User: What surface does the binder cover on this target, an HTH hxlR-type domain-containing protein from Nitrososphaerota?

Target sequence: MDDGDFVIFLRMLSKKGFLETLFHINDKKDVHYNELQKYLMKKKIVSSQASVTIILNGLTNLGLLDRFIIDGKPPRTSYSISKAGKSVLTQLSNLKKTL

Starting minibinder: NMSFKEEIAERYKKQLKEEGKVEKAENASALEAFLLVLVALDEMDEEEEEEEEEEEAKMSPGQRVYNRLKREGGYTEEEAKQVYLLAQ

Co-folded model of the target and the binder:
């Protein structure tokens, strides 16, 4: 990853609600969309359901979450932290200790 | 050997297909898909900022500062309350 792409990565990761969501999913393992929506809105991490969807899509597009479609009527979406997501959180925790 | 932007674009297209938006996924170039991700993030920021401004317009100056400190974090409850009282 070159420096320009790394800056873009950091900008995306610093968006409102991104890190809070990533830490929460890491603590909870497999979490359904409805549980995440309730958590993020109850904690006032975001003000709208659309923001919840954008955050989850954004973290998945960054490769930090694994998204699963659970068959059903209606289908349900579940999220877990990816290997890359765990590595990013570990390195961020180490960075926080240095700062 | 996909670049960072190409990986984001491929994941976004996969997401669109899972949502049933196959034509949109297949018609978008990698660059278009990546830019659509960035646009969605910018639109979220603008909407969240507008909602914060609307809520703050209904608050006293002290309430606005208290809420910003609690939202941003890094301040103790006592620090936020002290600023609230001083701003009254």

Advisor: The site is mostly helical, with adjoining loops and a little strand, although the starting binder cannot be placed reliably. All structures and binding effects here, however plausible, are computed rather than measured.

User: The first step changes the binder's Y to F at position 12, Q to A at 15, E to T at 19 and E to L at 48. What happens?

Advisor: Predicted affinity falls. These substitutions remove polar groups from helices 1 and 3, but neither design docks convincingly, so contacts cannot explain why.

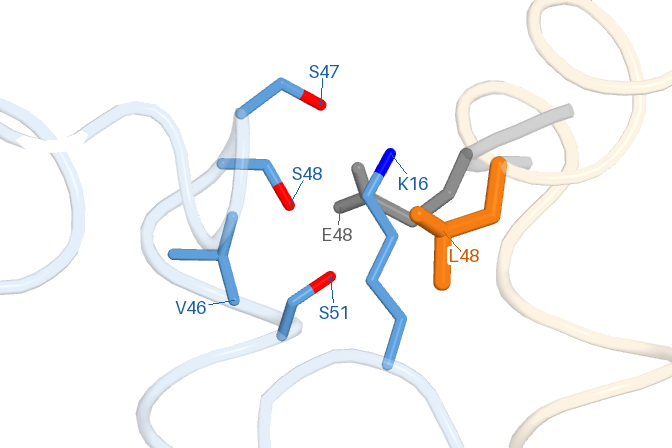
E to L at 48 near target K16, S47 and S51, with old side chains gray, new ones orange and target residues blue. Here and below, any dashes link polar atoms that lie close in one sampled model; only those that persist from model to model count as bonds in the text.

User: What about E to F at 18 and V to I at 37?

Advisor: They are expected to hurt. Helices 1 and 3 become more hydrophobic, yet the pose remains uncertain.

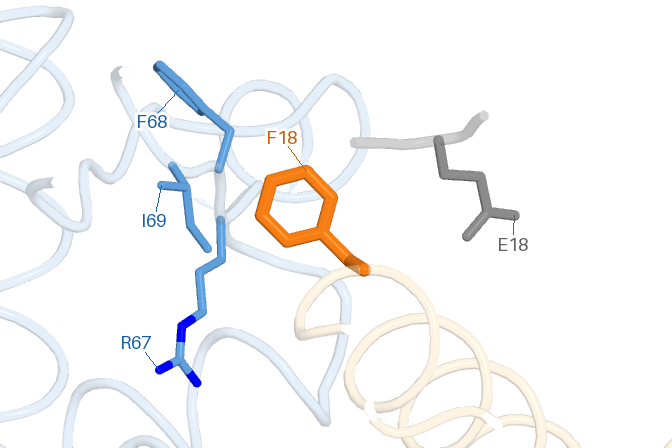
E to F at 18 near target R67 and F68, with the old binder overlaid on the new pose.

User: And F to Y at 4 with Q to Y at 15?

Advisor: This pair is expected to reduce affinity. With two new tyrosines in helix 1, the binder still finds no clear position.

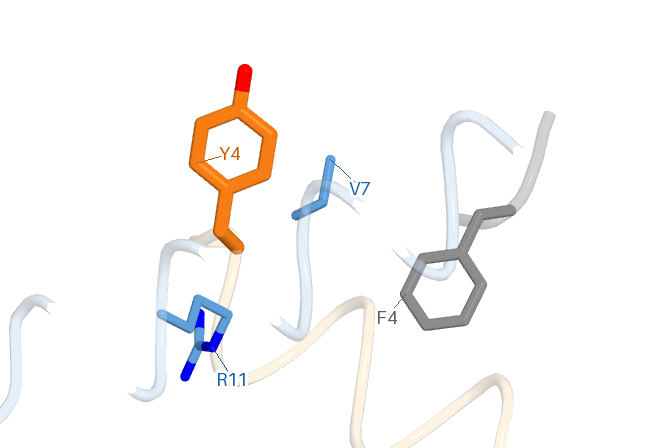
F to Y at 4 near target V7 and R11, with the old binder overlaid on the new pose.

User: Next come L to E at 38 and D to Q at 45.

Advisor: Predicted affinity rises, making this the running best. A defined pose appears: in helix 3, E38 forms a salt bridge with target R11 and rests against M12, while Q45 touches target K15 and hydrogen-bonds to the K16 backbone. An acid and a longer, neutral amide plausibly suit this basic patch, though their effects cannot be separated.

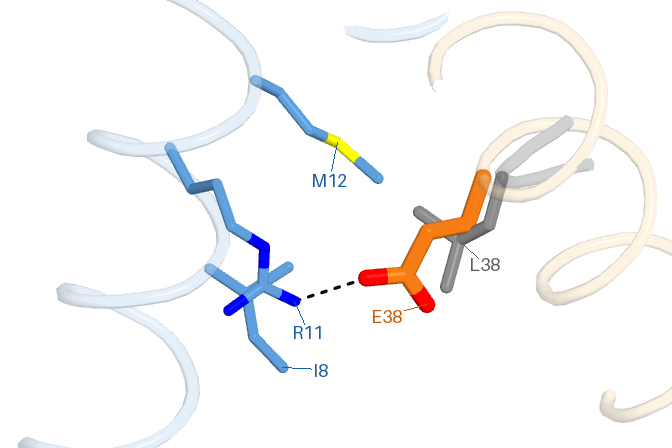
L to E at 38 beside target I8, R11 and M12.

User: From there, D to T at 42 and E to K at 52?

Advisor: Predicted affinity falls sharply. In helix 3, D42 and E52 form salt bridges with target K15 and K16, respectively. Removing one charge and reversing the other probably explains why the pose dissolves.

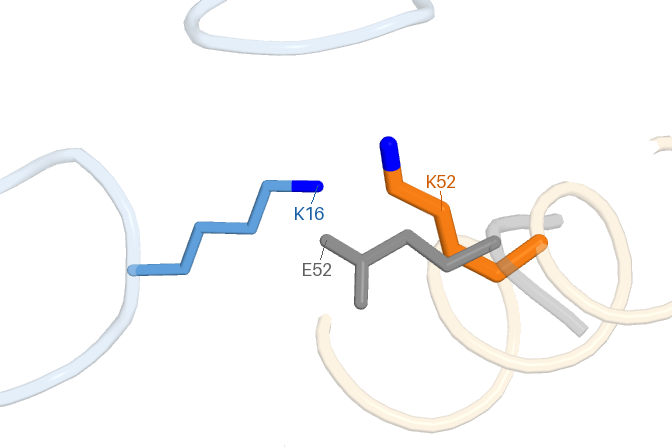
E to K at 52 beside target K16.

User: How about I to T at 8, D to E at 42, E to K at 48 and E to Q at 51?

Advisor: These are expected to hurt badly. Binder E48 pairs with target K16 and hydrogen-bonds to S47 and S51, so lysine may be repelled there. The other substitutions alter residues touching target M12, N61, K15 and S47, and no reliable pose remains to apportion blame.

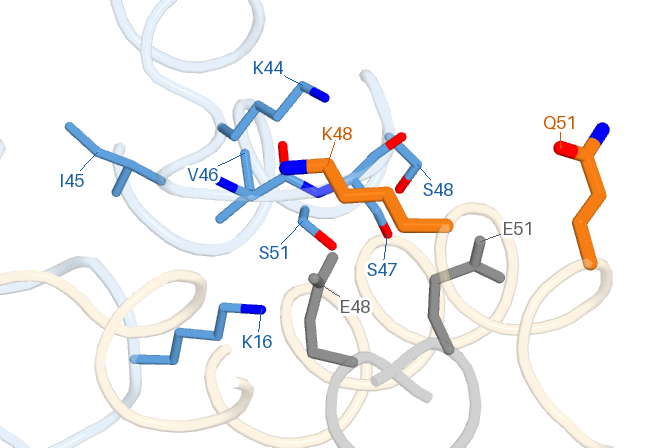
E to K at 48 and E to Q at 51, overlaid on the earlier pose near target K16, S47 and S51.

User: E to A at 19 with Q to M at 45?

Advisor: A large drop in affinity is predicted, and the placement becomes uncertain. Binder E19 only grazes target R67, so the likelier cause is that methionine cannot make Q45's hydrogen bond to the target backbone.

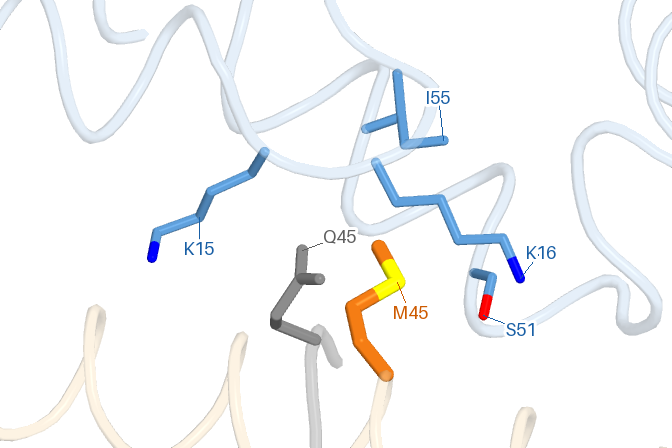
Q to M at 45 near target K15 and K16.

User: Consider R to I at 11, Y to F at 12, D to E at 42 and Q to I at 45.

Advisor: They are expected to reduce affinity greatly, leaving no settled pose. Binder R11 and Q45 hydrogen-bond to the target backbone at N61 and K16, which isoleucine side chains cannot do. Lengthening D42 may also disturb its salt bridge.

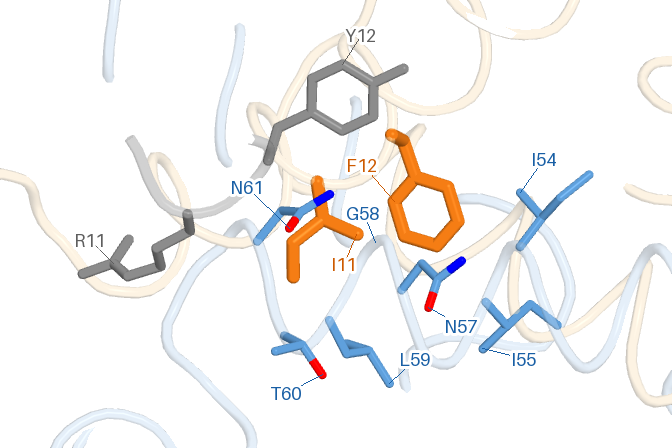
R to I at 11 and Y to F at 12, overlaid on the earlier pose near target N57, G58 and N61.

User: What of R to Q at 11 and Q to Y at 15?

Advisor: Predicted affinity drops steeply, and the docking is unreliable. Glutamine may be too short to replace R11's bond to target N61, while tyrosine may crowd target N57, where Q15 rests.

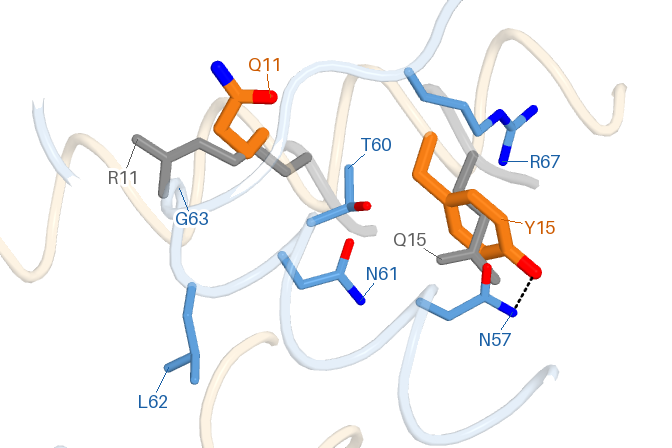
R to Q at 11 and Q to Y at 15 near target N57, N61 and G63.

User: Then Y to N at 12, Q to R at 15, L to M at 41 and E to R at 48?

Advisor: The set is expected to hurt considerably, with no clear pose. Arginine at 48 would bring positive charge toward target K16. Binder L41's fit against target M12, K15 and F18 may suffer too, as may helix 1's contacts with N57 and N61.

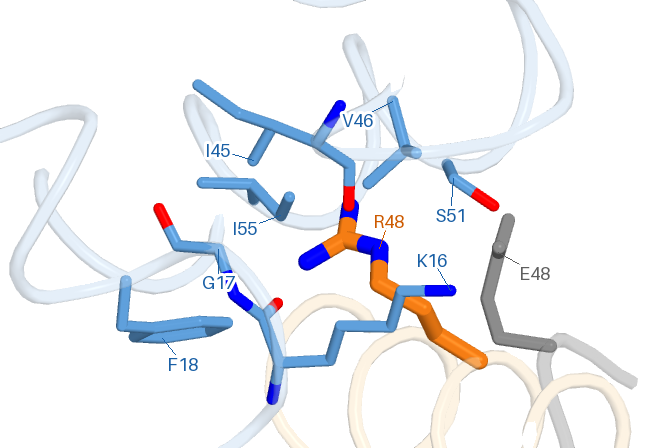
E to R at 48, overlaid on the earlier pose near target K16, V46 and S51.

User: Q to N at 15 and E to F at 19?

Advisor: Predicted affinity falls a long way. The old residues touch target N57 and, faintly, R67. A shorter amide and an uncharged ring may suit this polar edge poorly, but such light contacts hardly explain losing the pose.

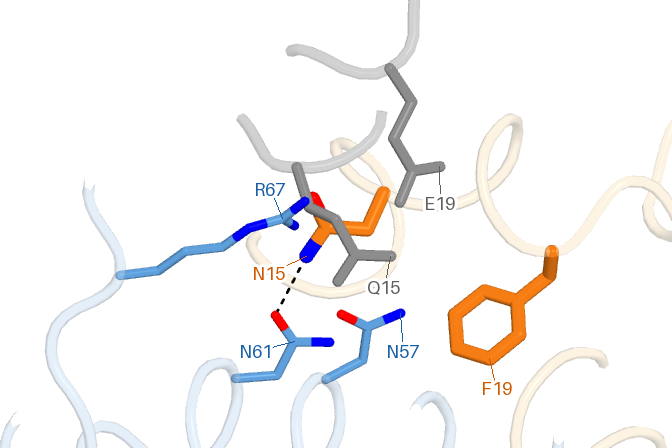
Q to N at 15 and E to F at 19 near target N57, N61 and R67.

User: How do I to T at 8 and M to F at 44 fare?

Advisor: They are expected to reduce affinity severely, and the binder loses its defined position. Its I8 lies against target M12 and N61, and its M44 against S51 and I54. Threonine offers less hydrophobic surface, and a rigid ring may fit worse than flexible methionine.

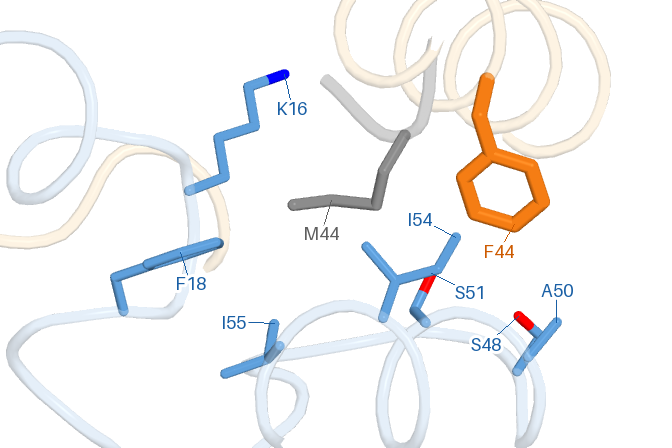
M to F at 44 near target S51, I54 and I55.

User: And N to E at 1, Y to T at 12, M to Y at 44 and Q to A at 45?

Advisor: Predicted affinity falls, and the pose is doubtful. Binder N1, in a loop, has no lasting contact, and Y12 just brushes target N61. That points toward the ring at 44 or the missing amide at 45.

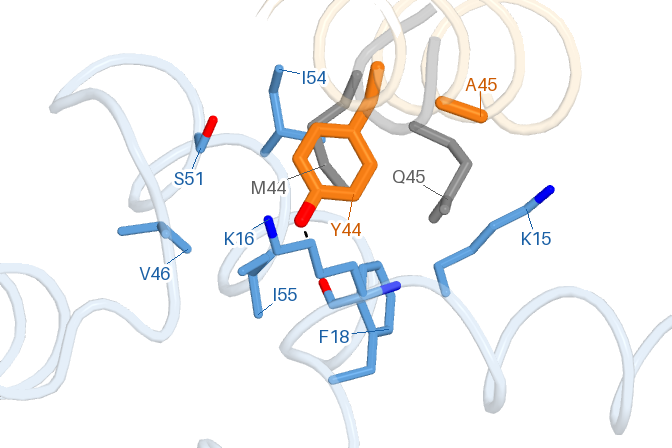
M to Y at 44 and Q to A at 45 near target K15, K16, S51 and I54.

User: What about M to K at 44 with Q to I at 45?

Advisor: This is expected to hurt a great deal. Lysine would put charge against hydrophobic target I54, and isoleucine gives up the bond to K16. Either could account for the unresolved pose.

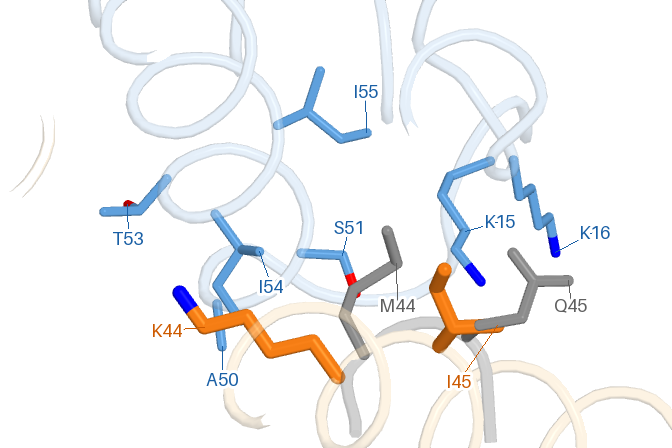
M to K at 44 and Q to I at 45, overlaid on the earlier pose near target K16, S51 and I54.

User: Next are K to R at 5, F to V at 34, E to I at 38 and E to L at 48.

Advisor: Predicted affinity plunges, with no dependable placement. Hydrophobic residues at 38 and 48 cannot keep the salt bridges to target R11 and K16, and valine offers target M12 less surface than F34. Arginine could in principle preserve K5's pairing with target D5.

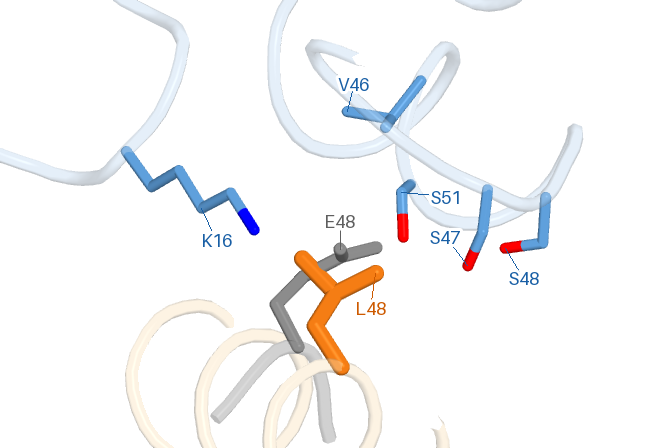
E to L at 48 near target K16, S47 and S51.

User: S to T at 3, V to F at 37, A to E at 40 and E to K at 43?

Advisor: These are expected to enhance affinity greatly and become the running best. In helix 3, V37 only skims target N61, whereas F37 lies against M12, G58 and N61, plausibly filling space over the glycine. E40 meets target I54 more fully than alanine does. Positions 3 and 43 make no steady contact. Elsewhere, binder I8 shifts from target N61 to L62, and binder R11 leaves G63. No substitution earns the credit alone.

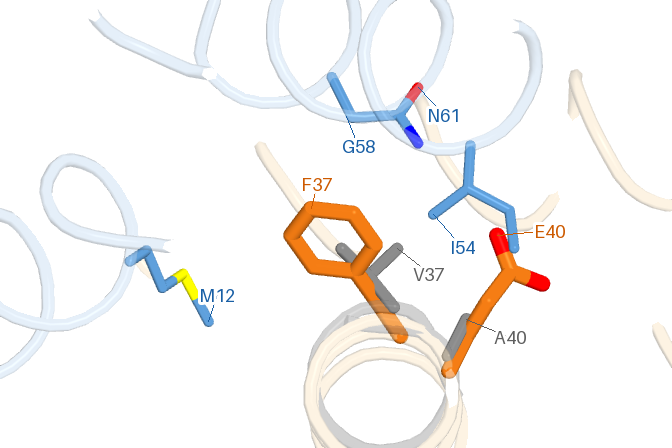
V to F at 37 and A to E at 40 beside target M12, I54, G58 and N61.

User: On that design, F to Y at 4 and V to A at 83?

Advisor: The pair is expected to reduce affinity. Y4 keeps F4's contacts with target M1, D5 and F9, trades I8 for L62, and gains hydrogen bonds to D5 and the L62 backbone. Binder K5 and F34 now reach target I8, while L41 leaves M12. These contacts do not explain the decline. Position 83, in helix 5, lies off the interface, so alanine might weaken the binder's own packing.

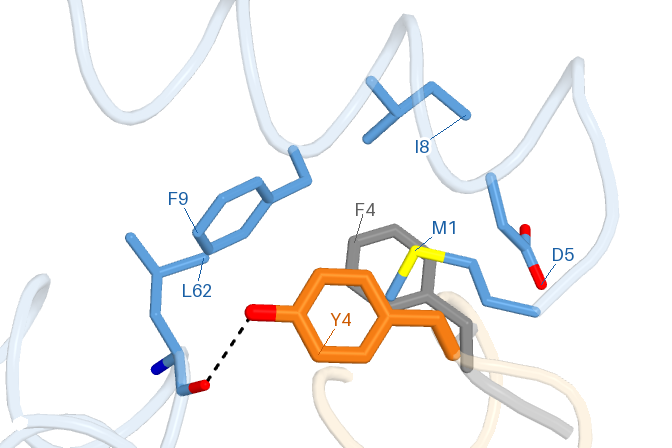
F to Y at 4 beside target M1, D5, F9 and L62.

User: And F to Y at 4 with L to D at 31?

Advisor: This is expected to help, giving a new running best. Y4 makes the same contacts as in the previous step, its hydroxyl presumably supplying the bond to target L62, and the same neighbors shift. Binder K5 trades its salt bridge with target D5 for a backbone hydrogen bond, and E48 loses its salt bridge with K16. Position 31, in helix 3, has no steady contact either way. The partner substitution evidently matters, so tyrosine alone cannot be credited.

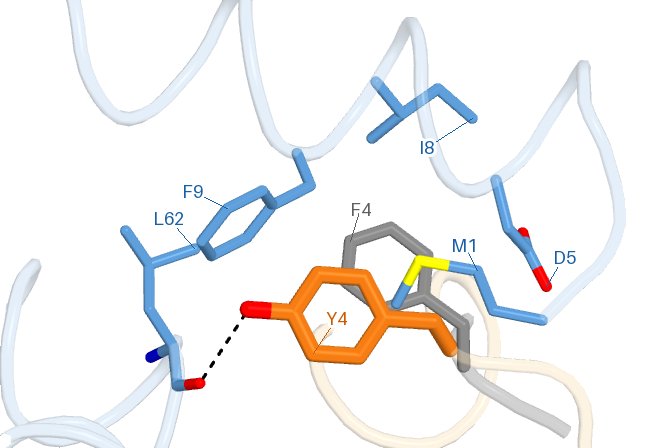
F to Y at 4 near target M1, D5, F9 and L62.

User: Which design is best overall?

Advisor: That last one, with much higher predicted affinity than the start and a confidently modelled interface. It carries T3, Y4, D31, F37, E38, E40, K43 and Q45.

Final sequence: NMTYKEEIAERYKKQLKEEGKVEKAENASADEAFLLFEVELDKMQEEEEEEEEEEEAKMSPGQRVYNRLKREGGYTEEEAKQVYLLAQ

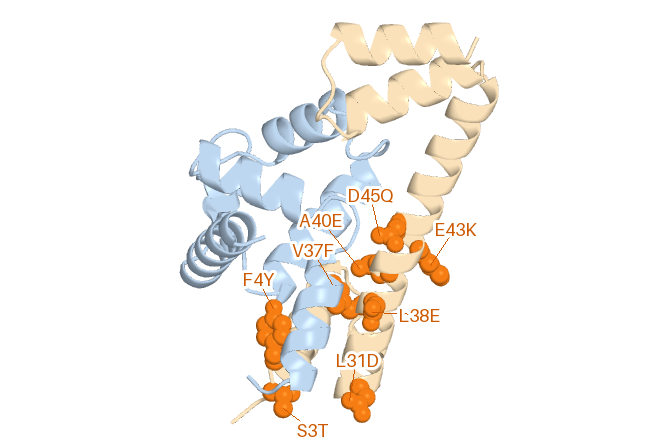
The final complex, target pale blue and binder pale orange, with side chains that differ from the start as orange spheres.

User: What does this target want from a binder?

Advisor: The predictions favor acids at binder positions 38, 42 and 52, facing target R11, K15 and K16. Alongside them belong hydrogen-bonding side chains: Q45 for the K16 backbone and E48 for S47 and S51. Hydrophobic F34, F37, L41 and M44 cover target M12, G58, F18 and I54, with E40 also against I54. Helix 1 supplies an aromatic at 4, hydrophobic I8 against target L62, R11 and Q15 bonding to N61, and E18 pairing with R67.

The predictions disfavor positive charge at 48 or 52, nonpolar residues at 11, 38, 45 or 48, and rings or lysine at 44. Each of these comes from combined substitutions, so the individual preferences remain inferences.